Substitutions in an antibody Fv against the Spo0A C-terminal domain

The target was the sporulation initiation factor Spo0A C-terminal domain-containing protein from Clostridia.

Target sequence: MEIRTIERLIRSLGIGATYRGYRYLCYGINLCLSDEEYLLSISKLLYPTIAKEYNTTLSSVERDIRTVVQVCWDKGNKSLLQDIALHPLQNKPTASEFLDIVVAYIQHTSDINSTI

Starting Fv, with each chain numbered sequentially: VH: EVQLVESGGGLVQPGRSLRLSCAASGFSENTLSLHWVRQVPGKGLEWVSGIFVIIDSTGYVKSVKGRFTISRDNAKNSLYLQMNSLRAEDTALYYCVKSDRSSGSRGGTYSWGQGTLVTVSS VL: DIQMTQSPSTLSASVGDRVTITCRASQSIGYKLAWYQQKPGKAPKFLIYKASNLGRGTPSRFSGSGDGTEFSLTISSLQPDDFATYYCLEEFHPPYTFGQGTKVEIK

In silico complex, binder last:
Amino acid sequence: MEIRTIERLIRSLGIGATYRGYRYLCYGINLCLSDEEYLLSISKLLYPTIAKEYNTTLSSVERDIRTVVQVCWDKGNKSLLQDIALHPLQNKPTASEFLDIVVAYIQHTSDINSTI
Amino acid sequence: EVQLVESGGGLVQPGRSLRLSCAASGFSENTLSLHWVRQVPGKGLEWVSGIFVIIDSTGYVKSVKGRFTISRDNAKNSLYLQMNSLRAEDTALYYCVKSDRSSGSRGGTYSWGQGTLVTVSS
Amino acid sequence: DIQMTQSPSTLSASVGDRVTITCRASQSIGYKLAWYQQKPGKAPKFLIYKASNLGRGTPSRFSGSGDGTEFSLTISSLQPDDFATYYCLEEFHPPYTFGQGTKVEIK
């Protein structure tokens, strides 16, 4: 999966590149697309891997991702997030729910008869 | 309301090519996806191909993959379907479809054209 | 690949009748189901999205319900304008799949 595709979707959700969480989120989504174990083990695998890549702490990654999820919900494109979700969203999703929504959308729209 | 007008259908022999066009009165930032759907006269509907705008990906039903190519031109508000190696089973009325995302408190929409007929016969 | 099965294939009804059409998916599709109406010689007309939400211009006598694998379209009091063929469409995972259609005929 091209990182540019992930970046276009995240920007469409109203999360700009000026947030540190933007880069963590885009990198994290790319990891989840390449290996589903990252999505299954967010706290134990995904966040530590992001923290290592960006030379920061696990707690900083977790906080900064939570922040951009809040940005999407409060000031960003909440309606697009609700449109791509497989189930109705009545409340702001957790970071893990947000990741699942975005990863599933990319997988479902990228896997149809595959683009080689 | 968006108006969609298909063109480019006709009678062609098997193995030949056609290019379908769909002119829209406007694509917007709300456009989520663009599709071709076909219907054999008197039969049901079949999704053929789509462009998923946000992630810029394309997809095809298995029976046309490798033979058909979907594309768009945003400057002209146009959607295209290049149809190569046509077969008798491709005979159908081809509809252009535009899916728009939800806005405000109500609801996404689908806009359909009136269709352009493709007949593949010797 | 997801299979969509509509029932019945044909339904005979009178003006004023309550009509229910069902659609079953071969796997869970969440609420990602749309309903369309098609009259002869016309393009399909969008009725319902996300299983239960009325499209713009859809009369209130139409309602949709369901999630997962079982869905229904109900017309509470059939009108002359409602004699048509109805299709469900799954929008969960491309390639998208239509049901085979349900023709609603005058009795």

All structures here were modeled rather than measured, so read every effect on binding as a prediction.

The first mutant, light-chain P94→V in CDR-L3, was by the model's reckoning a much stronger binder than the starting Fv. The proline had rested against target I112. Valine instead lay against target T109 and formed a backbone-to-backbone hydrogen bond with target H108, while heavy-chain I55 picked up target L9. Proline has no backbone NH to donate and restricts the shape of a loop, so replacing it probably let CDR-L3 pair with this helical stretch of the target. This mutant became the parent.

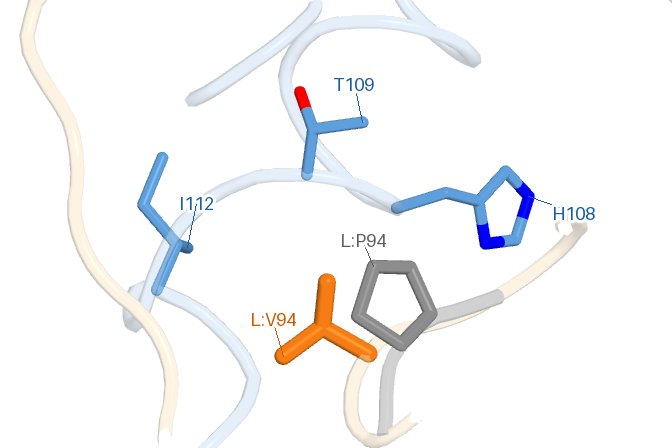
Light-chain P94→V near target H108, T109 and I112, with the old side chain gray, the new one orange and target residues blue. The close-ups each come from a single predicted structure, whose polar contacts are dashed; the text counts only contacts that most of the models share.

Compared with that parent, heavy-chain S57→R in CDR-H2 showed essentially no change in predicted affinity. Serine had hydrogen-bonded to the backbone of target T109 and touched S110. Arginine traded these for a salt bridge to target E2 and a hydrogen bond to T5. The new contacts apparently only made up for the old ones, and serine stayed.

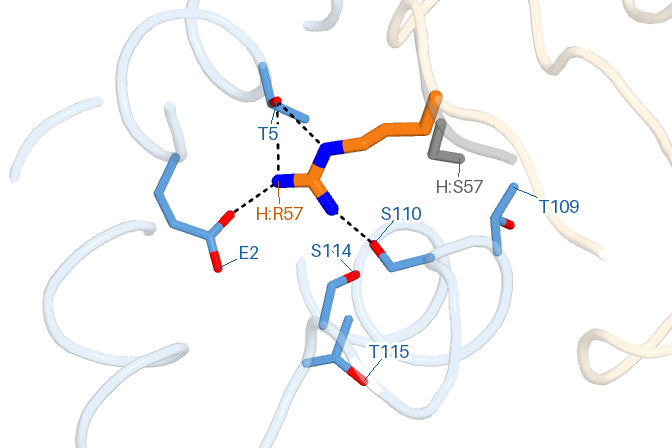
Heavy-chain S57→R with target E2, T5, T109 and S110.

With light-chain F92→Y in CDR-L3, binding was expected to increase. Tyrosine kept the phenylalanine's contacts with target L86 and H108 and added a hydrogen bond from its backbone to H108. Next door, light-chain H93 went from hydrogen-bonding with that histidine to leaning against it. Since the new bond used the backbone, the added hydroxyl may have helped indirectly, by changing how the loop sat. Y92 was carried forward.

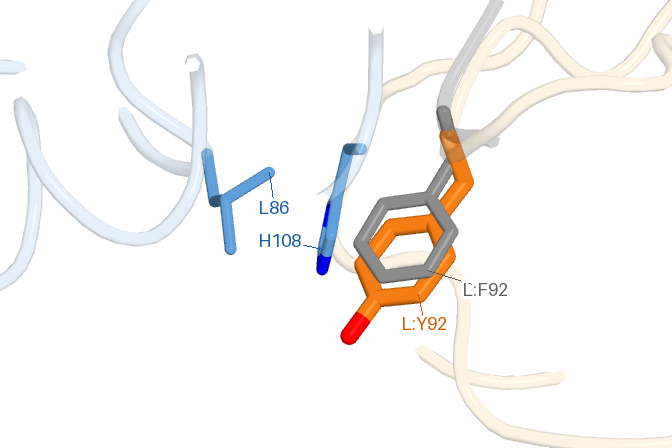
Light-chain F92→Y with target L86 and H108.

Heavy-chain G59→S/light-chain Y31→L made for a roughly unchanged binder in the prediction. Heavy-chain position 59, in CDR-H2, only grazed target D111 either way. In CDR-L1, leucine still met target H87 and P88 but lost the tyrosine's nonpolar contact and backbone hydrogen bond with L86. Light-chain D67 gained a hydrogen bond to target H87, while heavy-chain I54 lost target R8 and S12. Gains and losses may have cancelled, and neither substitution was kept.

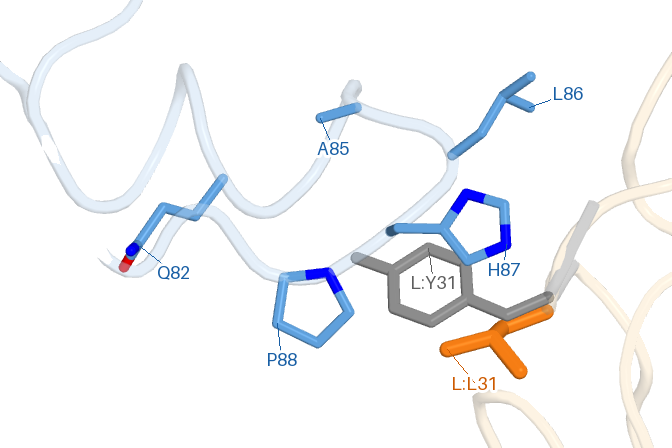
Light-chain Y31→L beside target L86, H87 and P88.

Heavy-chain F52→W in CDR-H2 looked like a worse binder than the parent in the model. Both rings sat against target T109, so the contacts don't explain the drop. Perhaps the larger indole fitted poorly in a space that suited a phenyl ring. Phenylalanine stayed.

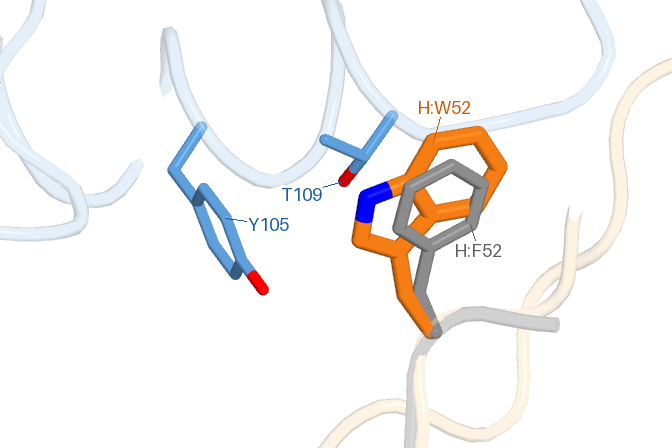
Heavy-chain F52→W with target Y105 and T109.

Heavy-chain S103→T in CDR-H3 was reckoned about as good a binder as the parent. Neither residue touched the target consistently, so the extra methyl group presumably had nothing to work with. It was not kept.

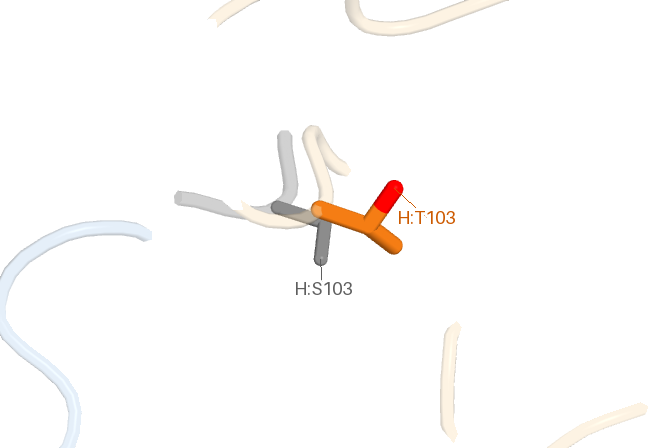
Heavy-chain S103→T, with no target residue close enough to draw.

Relative to the parent, light-chain Y31→L/P95→V showed a large loss of predicted affinity. L31 kept the backbone bond to target L86 and the contacts with H87 and P88, but no longer nestled against L86. Light-chain position 95 had no lasting target contact before or after, yet nearby Y92 lost its backbone bond to target H108. Y31→L had been tolerated in the earlier pair, so I suspect P95 was holding CDR-L3 in shape, although P95→V was never tested alone. Both were dropped.

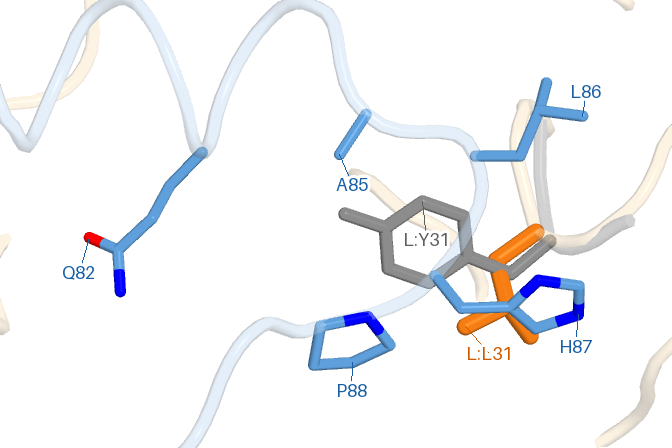
Light-chain Y31→L next to target Q82, L86, H87 and P88.

With heavy-chain I55→D/R101→Y, binding was expected to fall sharply. In the parent, I55 of CDR-H2 lay among target T5, L9, I106 and T109, while R101 of CDR-H3 only skimmed target N77, L80 and D83. The mutant could not be placed reliably on the target, so its contacts are unknown. Burying a carboxylate in that largely nonpolar patch would be costly, but this pair could not separate the two effects. The parent stood.

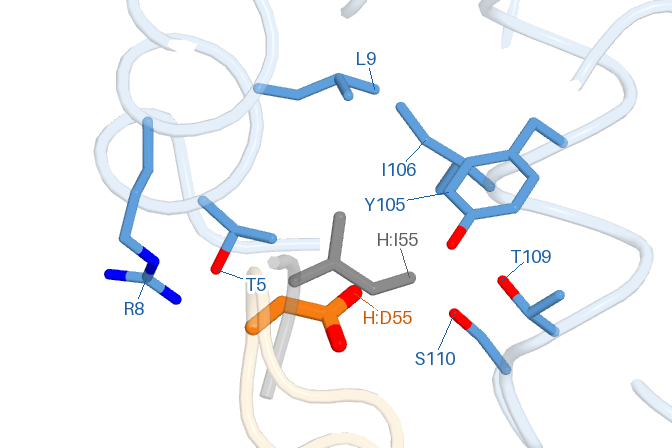
Heavy-chain I55→D, laid onto the parent's pose, with target T5, L9, I106 and T109.

Heavy-chain G104→P in CDR-H3 made for a binder predicted to be about unchanged. Neither residue engaged the target in any sustained way, though heavy-chain L32 came to touch target D83. The loop seemed to tolerate the stiffer residue, but the substitution was not adopted here.

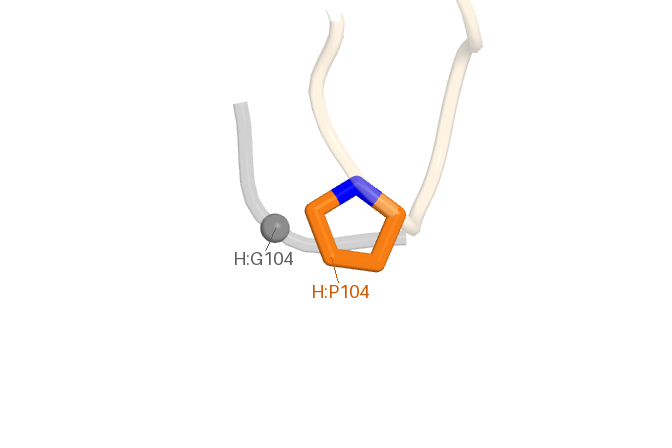
Heavy-chain G104→P, with no target residue near enough to show.

Heavy-chain I55→S, as modeled, looked like a far worse binder than the parent. Serine hydrogen-bonded to target T109 and touched Y105, but gave up the isoleucine's nonpolar contacts with T5, L9, I106 and T109. Heavy-chain I54 lost its backbone bond to target R8 and its contact with S12, and a new salt bridge from heavy-chain D56 to R8 evidently did not compensate. This single substitution suggests that the position needs hydrophobic bulk, which also fits the aspartate result. Isoleucine stayed.

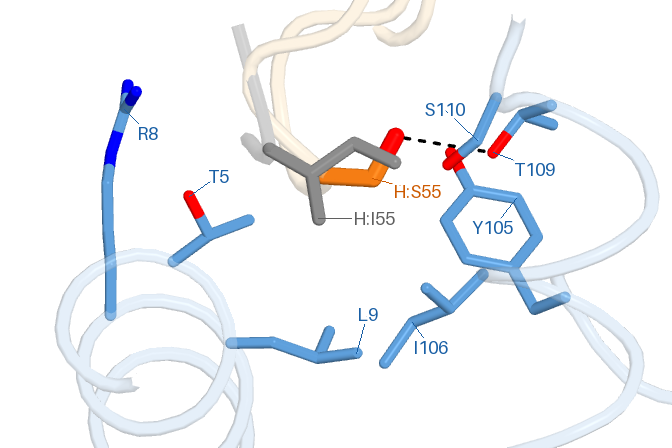
Heavy-chain I55→S among target T5, R8, L9, Y105, I106 and T109.

By the model's estimate, heavy-chain T58→W/light-chain Y92→I was a much weaker binder than the parent. Threonine in CDR-H2 had brushed target D111, and tryptophan made only glancing contact with T109, S110 and D111. Light-chain I92 kept the same partners as tyrosine, including the backbone bond to target H108, while light-chain V94 lost target T109. That seems little for so large a drop. Either the added bulk or the missing ring could have been responsible, and both substitutions were discarded.

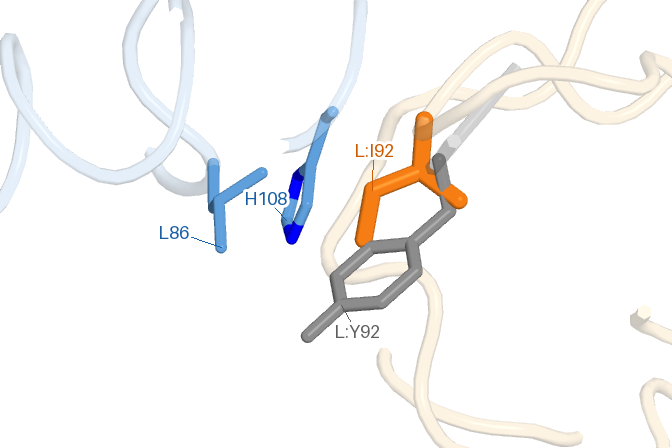
Light-chain Y92→I with target L86 and H108.

In comparison to the parent, heavy-chain S57→F showed a loss of computed affinity. The ring lay against target T109 and S110 but could not replace serine's hydrogen bond to the T109 backbone. Heavy-chain I55 also lost target L9, heavy-chain K65 lost its salt bridge to target D111, and light-chain Y92 exchanged its backbone bond to target H108 for another hydrogen bond to that residue. Flexible arginine had found polar partners from this position, whereas the rigid ring probably nudged the interface out of place. Serine was retained.

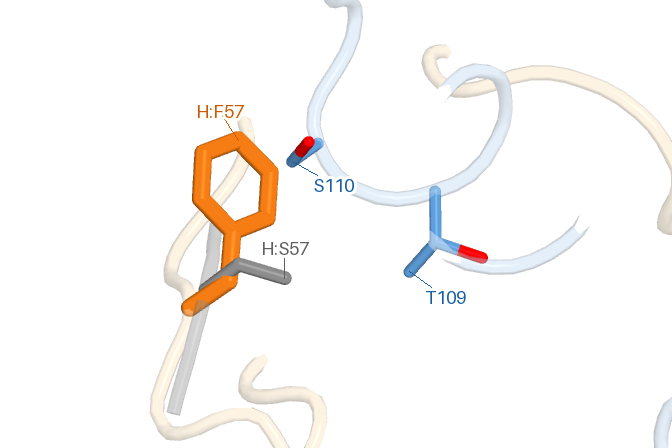
Heavy-chain S57→F against target T109 and S110.

With heavy-chain G104→P/light-chain H93→K, binding was expected to rise above the parent's. The proline again stayed clear of the target, and lysine lay against target H108 as histidine had. Because G104→P alone was neutral on the same parent, the lysine likely supplied the gain, by itself or together with the proline. The contacts don't show why. Both went into the new parent.

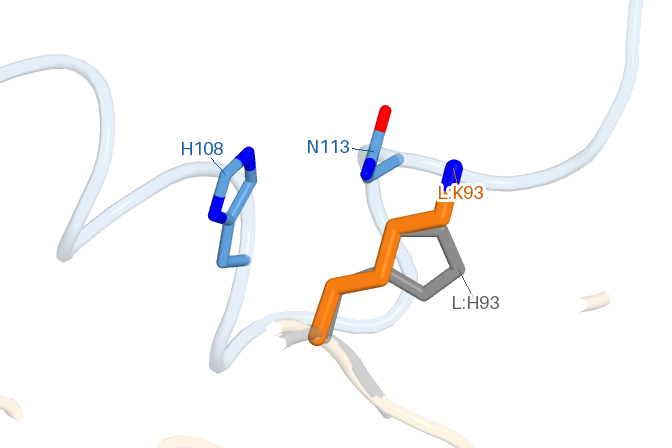
Light-chain H93→K near target H108 and N113.

Heavy-chain F52→R made for a far worse predicted binder. Arginine still reached target T109 and added Y105, but formed no salt bridge, and light-chain Y92 lost its backbone bond to target H108. An unpaired charge was probably a poor replacement for the ring. Taken with the tryptophan result, this suggests a site sensitive to both size and polarity, and F52 remained.

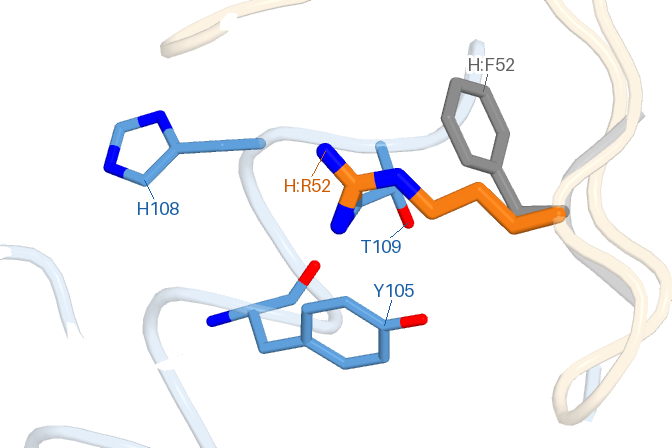
Heavy-chain F52→R with target Y105, H108 and T109.

Heavy-chain R101→G/G108→Q, both in CDR-H3, looked like a better binder than the parent in the model. Arginine had only skirted target N77, L80 and D83, and glycine kept just a faint contact with D83. At heavy-chain position 108, where glycine had contributed no regular contact, glutamine lay against target D83 and hydrogen-bonded to it. Light-chain K50 also gained a bond to the backbone of target Q82. An amide is a good donor for a carboxylate, and removing arginine may have made room, but neither substitution was tested alone. Both were carried forward.

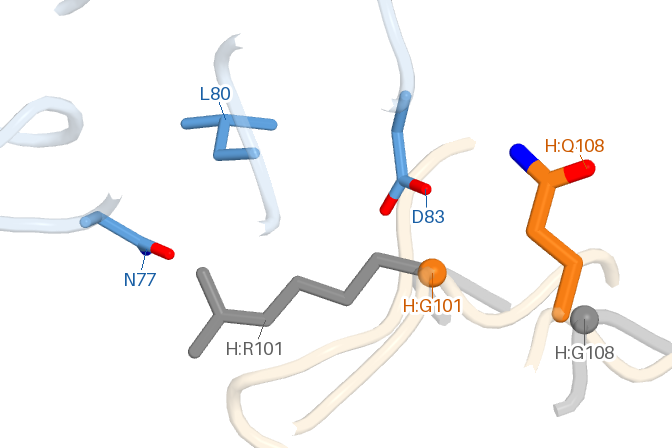
Heavy-chain R101→G/G108→Q with target N77, L80 and D83.

Light-chain Y96→D in CDR-L3 was calculated to be a weaker binder than the parent. Tyrosine had only just reached target T109, and aspartate made no persistent contact. Heavy-chain T58 lost its backbone pairing with target D111 and light-chain K50 lost its bond to target Q82, despite gains by heavy-chain I55 at target T109 and light-chain K32 at target A85. Such scattered changes suggest that the ring supported the binding loops, so it stayed.

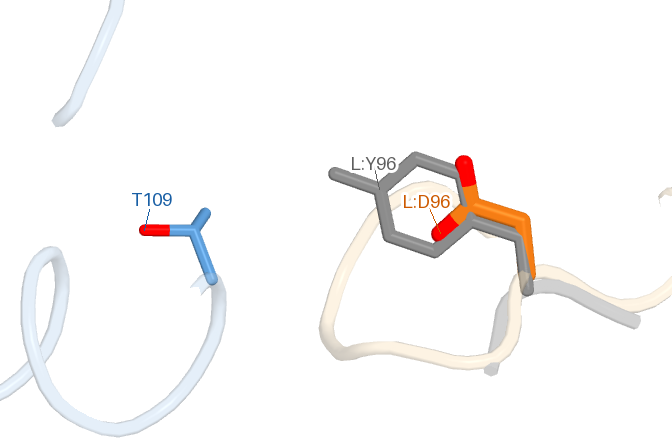
Light-chain Y96→D with target T109.

The best design overall carried light-chain F92→Y/H93→K/P94→V and heavy-chain R101→G/G104→P/G108→Q. It had a confidently modeled interface and was predicted to bind far better than the starting Fv.

Final sequence: VH: EVQLVESGGGLVQPGRSLRLSCAASGFSENTLSLHWVRQVPGKGLEWVSGIFVIIDSTGYVKSVKGRFTISRDNAKNSLYLQMNSLRAEDTALYYCVKSDGSSPSRGQTYSWGQGTLVTVSS VL: DIQMTQSPSTLSASVGDRVTITCRASQSIGYKLAWYQQKPGKAPKFLIYKASNLGRGTPSRFSGSGDGTEFSLTISSLQPDDFATYYCLEEYKVPYTFGQGTKVEIK

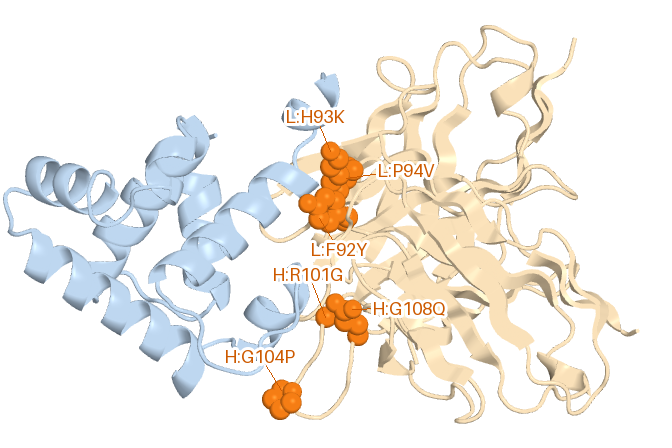
The whole final complex, with the target pale blue, the Fv pale orange and the side chains that differ from the start as orange spheres.

For this target, the predictions favor hydrophobic side chains at heavy-chain I54 and I55, covering target T5, L9 and L80, and a phenyl ring at heavy-chain F52 against target T109. They favor a CDR-L3 whose backbone can hydrogen-bond to target H108, with tyrosine at 92, lysine at 93 and valine rather than proline at 94. Target D83 is best met with donors and positive charge, supplied here by heavy-chain S102 and Q108 and light-chain K50. Light-chain Y31 covers the target's L86 to P88 loop, though leucine was tolerated there in one pairing. Heavy-chain S57, T58 and K65 provide polar contacts along target T109 to D111.

The predictions argue against small polar residues at heavy-chain 55, tryptophan or arginine at heavy-chain 52, and phenylalanine at heavy-chain 57. They also favor keeping light-chain Y96, and probably P95, which seem to support the interface while making little contact themselves.